# Designing an antibody against a green algal ferroxidase

The target was a ferroxidase from Chlorophyta, possibly just one domain of it. The site lay mostly on its strands and adjoining loops, mixing aromatic side chains with charged ones.

Target sequence: MESVSEKMEAYVEENDVEGGDVEYSQGVLTVRLGPKGTFVVNKQTPNRQIWLSSPVSGPFRFDFASGRWVYHRDGRDLVRQLEEEVGGLVGAPLRLD

Starting antibody Fv: VH: QVQLQQSGAELVKPGASVKLSCKASGYTFTTLSMQWVKQRPGQGLEWIGEIVTRLGSTNYNQKFKGKATLTVDTSSSTAYMQLSSLTSEDSAVYYCANLSQDYGYWGQGTTLTVSS VL: DVVMTQTPLSLPVSLGDQASISCRSSQSSLLPQGLVVYHWYLQKPGQSPKLLIYKLSNRASGVPDRFSGSGSGTDFTLKISRVEAEDLGVYFCSQEDFTTITFGGGTKLEIK

Predicted starting complex, target first:
Amino acid sequence: MESVSEKMEAYVEENDVEGGDVEYSQGVLTVRLGPKGTFVVNKQTPNRQIWLSSPVSGPFRFDFASGRWVYHRDGRDLVRQLEEEVGGLVGAPLRLD
Amino acid sequence: QVQLQQSGAELVKPGASVKLSCKASGYTFTTLSMQWVKQRPGQGLEWIGEIVTRLGSTNYNQKFKGKATLTVDTSSSTAYMQLSSLTSEDSAVYYCANLSQDYGYWGQGTTLTVSS
Amino acid sequence: DVVMTQTPLSLPVSLGDQASISCRSSQSSLLPQGLVVYHWYLQKPGQSPKLLIYKLSNRASGVPDRFSGSGSGTDFTLKISRVEAEDLGVYFCSQEDFTTITFGGGTKLEIK
């Protein structure tokens, strides 16, 4: 989460995202992309889950499995999904790992 | 090819319990959650709940808590739903399904008739 | 509890007509974006339901482009530009949040 937050902050600054802002506090990462929308990534420590609210694709619950966060219904990867959706909205490649 | 093969039709008496099965093939069973849906004749669809096949953890529609119990047997790639204290309102077609936000694979359905 | 209300309950059409089916969610439109998504399913006679439209407006694999979805807030619509015989059946809308799926009551599309 902290590594993702740092890389996301650098990405938003490097690409001069209008209305861009990244906050990480108490296990909640908020990525504001101005008119393009806001992502919320919330760590659910008691459940060992991460919940994603995406302005592109809606709500996701991710379970921790084998060193990765995977969607509980089909195993899709949290980091890859953020890279694809944020990168798609901004129009520039995003790498979080 | 994903296939979800459900058990055959059931005719049961009120007050009994029944256990319906859903055998998966064509994919790795533990990679997709299993969901269950009820359809009464002439009615809409009701989501009953889901089970994360790798973990066995469940999430139920509040309406079906105490009515339905979801389990899996990963060695046979089979999901189960037990329905207890059956009444005529439980007479329906029951589907197992792999539902995600951009795809859905459905079993053929199992008809349950609860008759006195 | 979320209630999904579909209208109409029955929609008689002639082949080649345009058809429009509406769905409304009882969930408050004041909730932040990204908390829910909406889908459409088609159940043809004698078959299991199949995903038709996901996330409001995206066609599932193999779905013809005569199907389109749109909407805003808690109101959304499925349109069929030219109804074909294979389109007949019952259409269900759905809402998904973090934990739960809720279906609408269904709309039967049938020949006049």

Numbering ran sequentially along each chain, with no antibody scheme, and residues without a chain label belong to the target. All structures and binding outcomes were computed, not measured.

## Trial 1

We logged heavy-chain serine 100 to glutamine and tyrosine 103 to phenylalanine, with light-chain glutamate 96 to lysine and phenylalanine 98 to tyrosine. Predicted affinity worsened sharply from the starting design.

No reliable pose emerged. Both heavy-chain residues had contacted target Asp74, and light-chain Phe98 had lain against Trp51, Pro59, Phe60 and their neighbours. Light-chain Glu96 had formed a salt bridge with Arg73, so lysine may have brought repulsion.

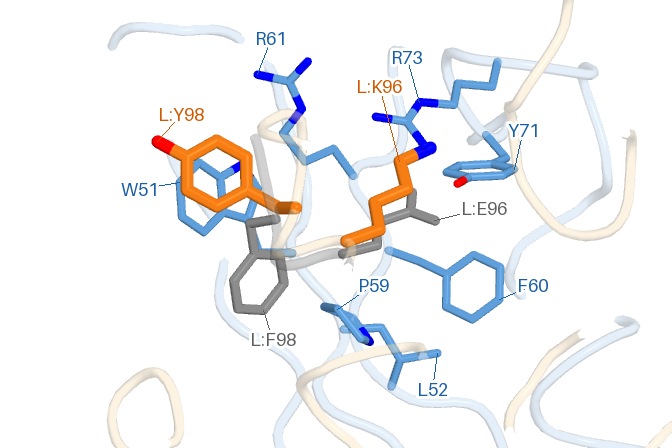
Light-chain phenylalanine 98 to tyrosine and glutamate 96 to lysine, overlaid on the earlier pose, with old side chains gray, new ones orange, and target residues including Trp51, Phe60 and Arg73 blue. Each close-up shows one of several predicted models, with close polar atoms joined by dashes; some don't hold up in repeat predictions, and the text doesn't count them.

## Trial 2

From what the model said, light-chain glutamate 96 to leucine likely had little effect on binding.

The salt bridge with target Arg73 gave way to packing, and heavy-chain Gln101 gained a hydrogen bond to Tyr71. The charge pair seemed dispensable, but the starting design remained the working design.

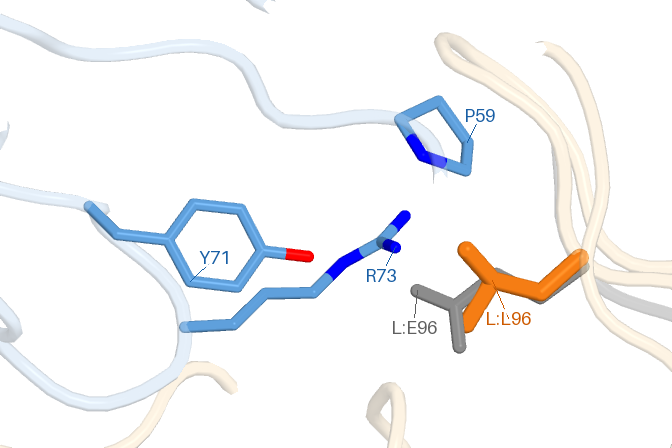
Light-chain glutamate 96 to leucine, with target Pro59, Tyr71 and Arg73.

## Trial 3

We evaluated heavy-chain serine 33 to tryptophan and glutamate 50 to asparagine, with light-chain leucine 35 to phenylalanine. This binder was predicted to bind far more weakly than the working design.

It could not be placed confidently. Heavy-chain Ser33 had sat against target Arg73, and heavy-chain Glu50 had paired with Arg61 and Arg73, so added bulk or lost charge could have hurt. Light-chain Leu35 had only grazed the target.

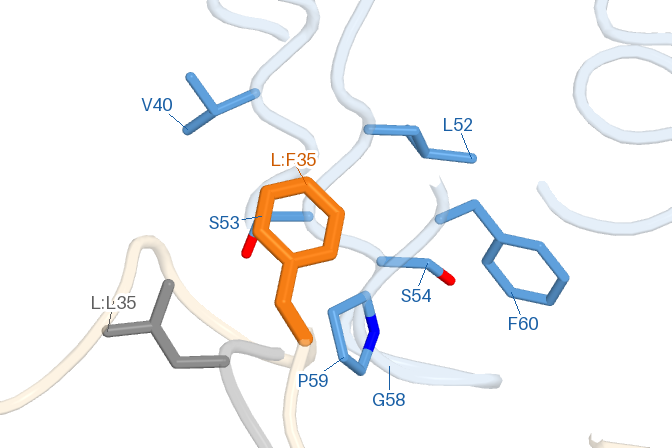
Light-chain leucine 35 to phenylalanine, overlaid on the earlier pose near target Ser53 and Pro59.

## Trial 4

With heavy-chain serine 33 to tyrosine, recognition of the target was expected to deteriorate severely.

This swap alone left no dependable pose. The serine, in CDR-H1, had made a backbone-to-backbone hydrogen bond with target Arg73, a close approach that probably left no room for a ring.

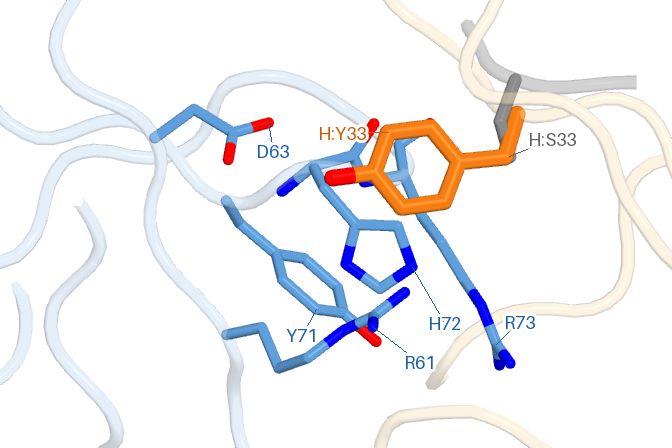
Heavy-chain serine 33 to tyrosine, overlaid on the earlier pose near target His72 and Arg73.

## Trial 5

Per the model, heavy-chain leucine 32 to histidine and aspartate 102 to threonine, with light-chain phenylalanine 98 to serine, probably impaired recognition greatly.

The pose was again uncertain. The old heavy-chain residues had packed against target Asp74 and paired with Arg76, respectively. Serine could hardly have covered the patch beneath light-chain Phe98, though its share of the loss was not isolated.

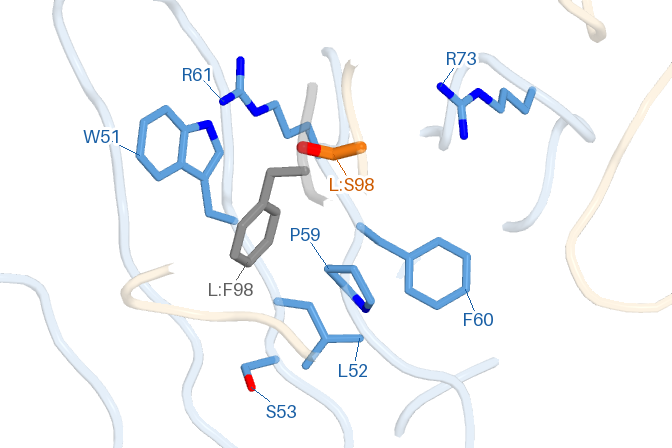
Light-chain phenylalanine 98 to serine, with target Trp51, Pro59 and Phe60.

## Trial 6

When we introduced heavy-chain leucine 32 to arginine, asparagine 59 to aspartate and aspartate 102 to tryptophan, with light-chain leucine 35 to tryptophan, we saw tighter predicted binding. This became the working design.

Heavy-chain Asp59 took over the salt bridge to target Arg61 from heavy-chain Glu50. In CDR-H3, Trp102 traded a salt bridge with Arg76 for packing against Phe60, Tyr71 and Arg76, and removed a negative charge near Asp74. Either could have helped. Heavy-chain Arg32 and light-chain Trp35 made only glancing contact.

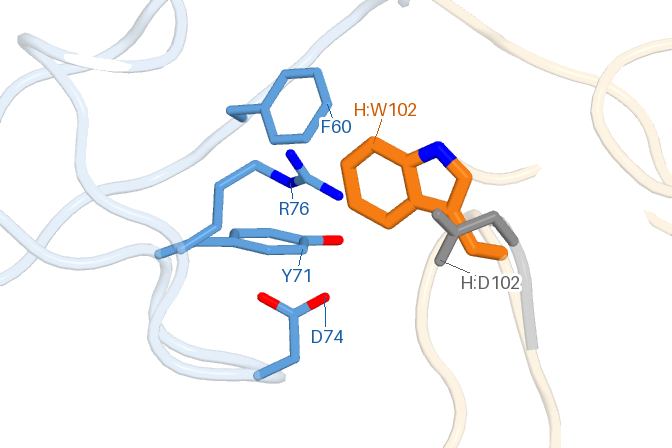
Heavy-chain aspartate 102 to tryptophan, with target Phe60, Tyr71, Asp74 and Arg76.

## Trial 7

We logged light-chain glutamate 96 to leucine on this new background. Predicted affinity improved, and the swap was carried forward.

Glutamate had bonded to target Tyr71 and Arg73, whereas leucine rested against Pro59 and Arg73. Heavy-chain Gln101 picked up hydrogen bonds to Tyr71 and the Ser57 backbone. Since the same swap had been neutral in trial 2, its value apparently depended on its surroundings.

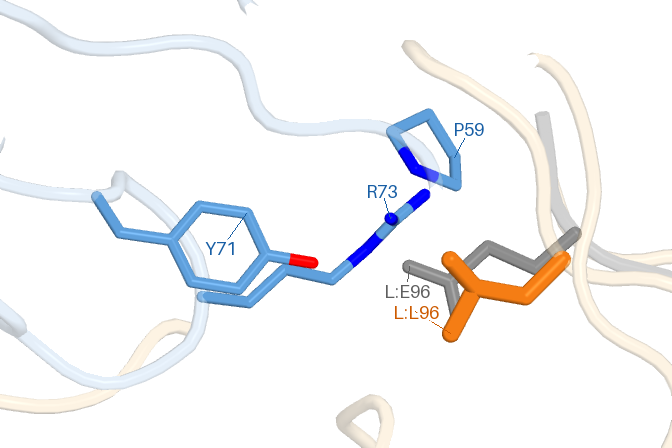
Light-chain glutamate 96 to leucine, with target Pro59, Tyr71 and Arg73.

## Trial 8

From what the model said, heavy-chain serine 33 to alanine and leucine 99 to arginine, with light-chain phenylalanine 98 to methionine, likely diminished binding greatly.

No convincing pose was found. Heavy-chain Leu99 had brushed target Arg73, where another arginine risked repulsion. The other swaps removed a hydroxyl beside His72 and Arg73 and the ring covering Trp51 and Phe60. Their effects could not be separated.

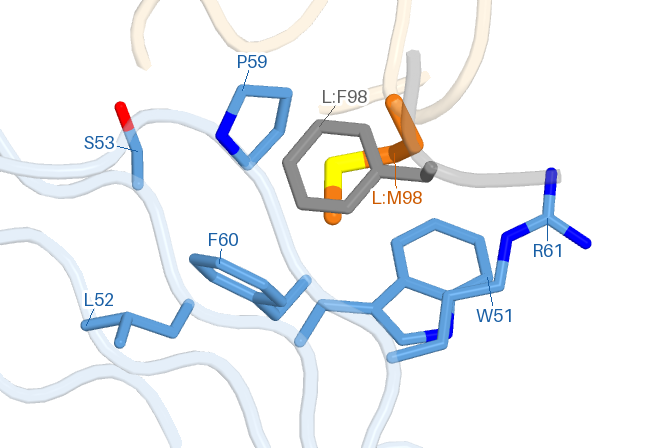
Light-chain phenylalanine 98 to methionine, with target Trp51, Leu52, Pro59 and Phe60.

## Trial 9

We evaluated heavy-chain glycine 56 to leucine and tyrosine 103 to isoleucine, with light-chain proline 32 to alanine. This binder was predicted to bind more strongly and became the working design.

The contacts did not explain the gain. Heavy-chain Ile103 touched target Asp74 less than tyrosine had, and the other positions had no stable target contact before or after.

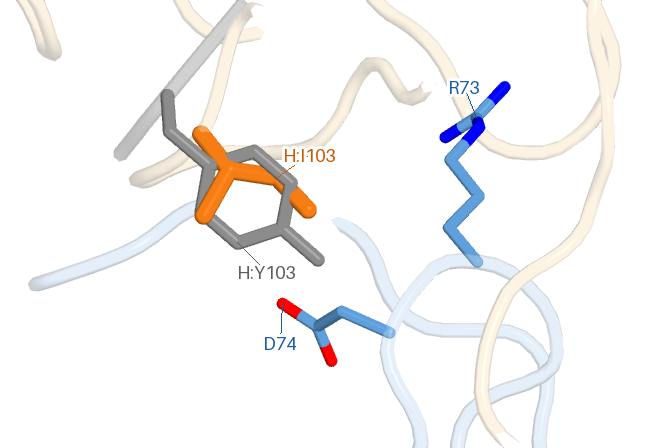
Heavy-chain tyrosine 103 to isoleucine, with target Arg73 and Asp74.

## Trial 10

With heavy-chain tryptophan 102 to asparagine, plus light-chain phenylalanine 98 to isoleucine and threonine 99 to asparagine, recognition was expected to deteriorate sharply.

Heavy-chain Asn102 hydrogen-bonded to target Arg76 but gave up tryptophan's packing. Light-chain Ile98 still reached Trp51 and Phe60 but lost Leu52, while light-chain Asn99 left Trp51 to bond with Arg61. The new polar contacts apparently could not replace broad nonpolar coverage.

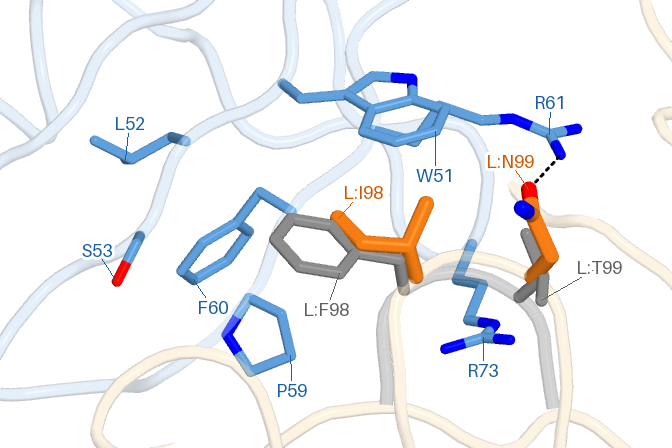
Light-chain phenylalanine 98 to isoleucine and threonine 99 to asparagine, with target Trp51, Phe60 and Arg61.

## Trial 11

Per the model, light-chain glutamine 33 to asparagine, valine 37 to histidine and phenylalanine 98 to serine probably impaired recognition severely.

Light-chain Asn33 lost a faint contact with target Ser53, and light-chain His37 gained a bond to the Ser57 backbone. Light-chain Ser98 abandoned the Trp51 patch, a plausible main cause, although heavy-chain Asp59 also lost its salt bridge.

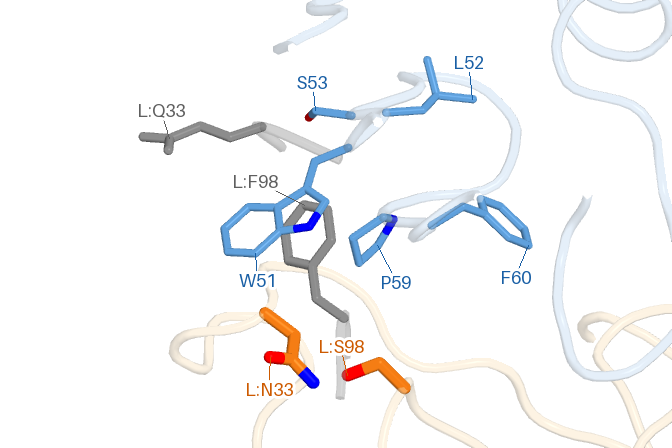
Light-chain phenylalanine 98 to serine and glutamine 33 to asparagine, with target Trp51, Ser53 and Phe60.

## Trial 12

When we introduced light-chain aspartate 97 to tyrosine, we saw looser predicted binding.

Both residues made the same backbone hydrogen bond to target Arg73, so the contacts left this loss unexplained.

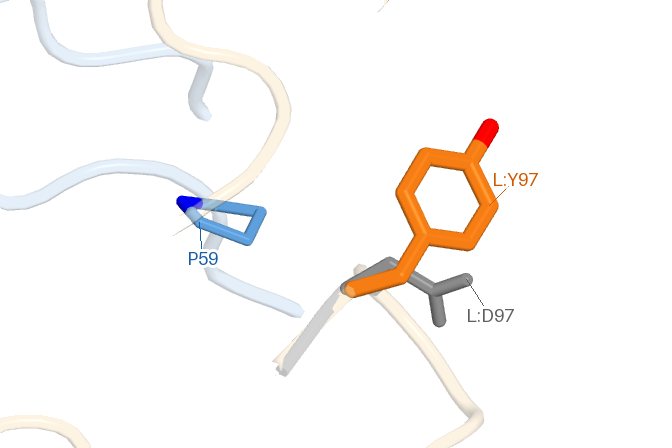
Light-chain aspartate 97 to tyrosine, with target Pro59.

## Trial 13

We logged heavy-chain threonine 31 to serine, arginine 32 to proline and serine 33 to threonine, with light-chain glycine 34 to tyrosine. Predicted affinity worsened greatly.

CDR-H1 lost its backbone hydrogen bonds to target His72, Arg73 and Gly75, perhaps because proline and a branched neighbour reshaped it. Light-chain Tyr34 gained contacts with Thr38 and Ser53, evidently too little to compensate.

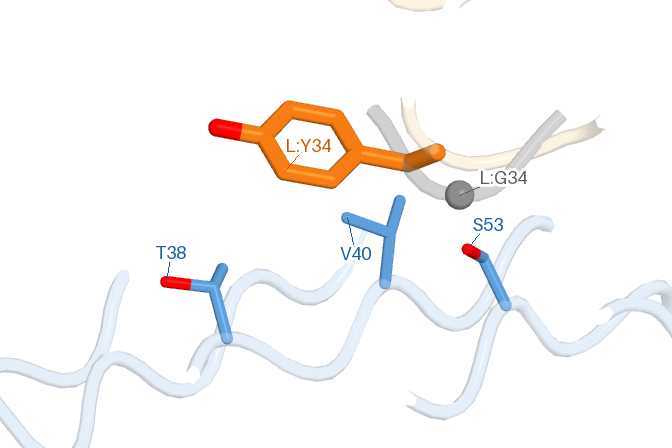
Light-chain glycine 34 to tyrosine near target Thr38, Val40 and Ser53, with the old binder overlaid on the new pose.

## Trial 14

From what the model said, heavy-chain arginine 32 to tyrosine and glutamine 101 to aspartate, with light-chain valine 37 to serine, likely diminished binding.

Heavy-chain Gln101 had hydrogen-bonded to target Tyr71 and the Ser57 and Pro59 backbones. The shorter aspartate paired with Arg76 instead but sat near the like-charged Asp74, probably a poor exchange. Heavy-chain Trp102 also slipped off Phe60. Heavy-chain Tyr32 packed against Asp74, and light-chain Ser37 stayed peripheral.

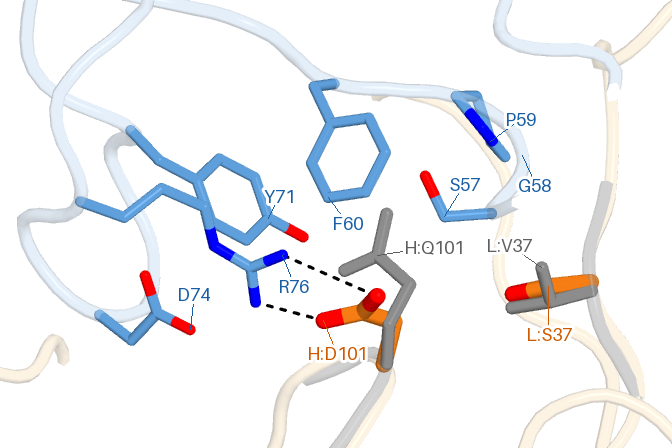
Heavy-chain glutamine 101 to aspartate and light-chain valine 37 to serine, with target Ser57, Tyr71, Asp74 and Arg76.

## Trial 15

We evaluated heavy-chain valine 52 to serine, arginine 54 to histidine and aspartate 59 to glutamate, with light-chain threonine 99 to valine. This binder was predicted to bind more weakly than the working design.

Heavy-chain Glu59 kept the salt bridge to target Arg61. The other swaps thinned packing against His72, Ala65 and Trp51, respectively, which may together have explained the decline.

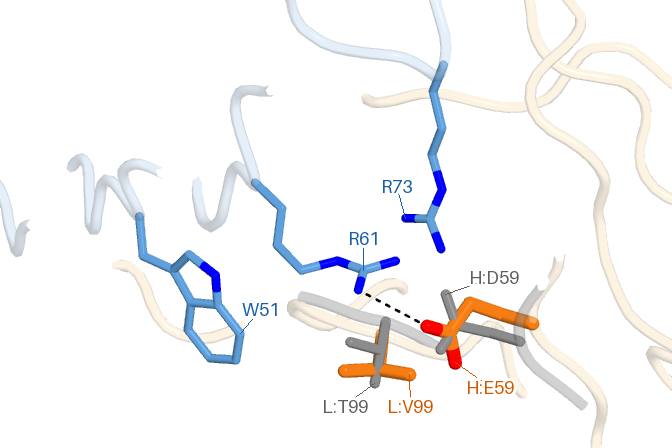
Light-chain threonine 99 to valine and heavy-chain aspartate 59 to glutamate, with target Trp51, Arg61 and Arg73.

## The final design

The best design came from trial 9 and carried the swaps of trials 6, 7 and 9. It had a confidently modelled interface and far better predicted binding than the start.

Final sequence: VH: QVQLQQSGAELVKPGASVKLSCKASGYTFTTRSMQWVKQRPGQGLEWIGEIVTRLLSTDYNQKFKGKATLTVDTSSSTAYMQLSSLTSEDSAVYYCANLSQWIGYWGQGTTLTVSS VL: DVVMTQTPLSLPVSLGDQASISCRSSQSSLLAQGWVVYHWYLQKPGQSPKLLIYKLSNRASGVPDRFSGSGSGTDFTLKISRVEAEDLGVYFCSQLDFTTITFGGGTKLEIK

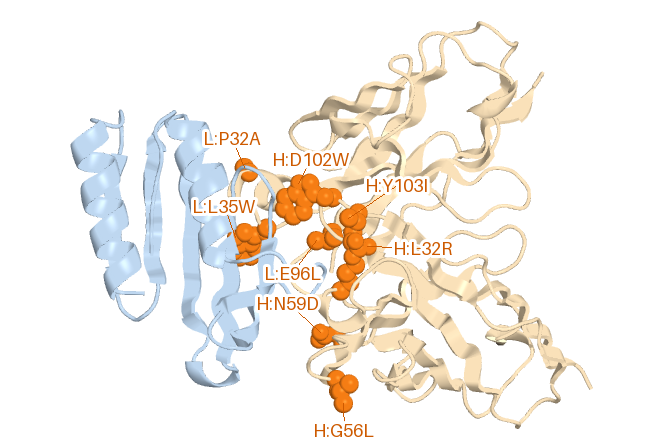
The whole final complex, with the target pale blue, the binder pale orange, and side chains that differ from the start as orange spheres.

## What this target wants

The predictions favored aromatic cover from light-chain Phe98 over target Trp51, Leu52, Pro59 and Phe60, and from heavy-chain Trp102 against Phe60 and Arg76. Every variant replacing either ring fared far worse, though always alongside other swaps.

Along target His72 to Gly75, they favored backbone pairing through heavy-chain Thr31 and a small Ser33. Arg73 was best met by the charge of heavy-chain Glu50 and the packing of light-chain Leu96, and Arg61 by an acid at heavy-chain 59. Heavy-chain Gln101 supplied neutral hydrogen bonding to Tyr71 and the nearby loop backbone, while heavy-chain Val52 and light-chain Thr99 covered His72 and Trp51.

The clearest things to avoid, each tested alone, were tyrosine at heavy-chain 33 and at light-chain 97. Combined swaps also argued against proline at heavy-chain 32, acids near target Asp74, extra positive charge near Arg73, and trading broad packing for scattered hydrogen bonds.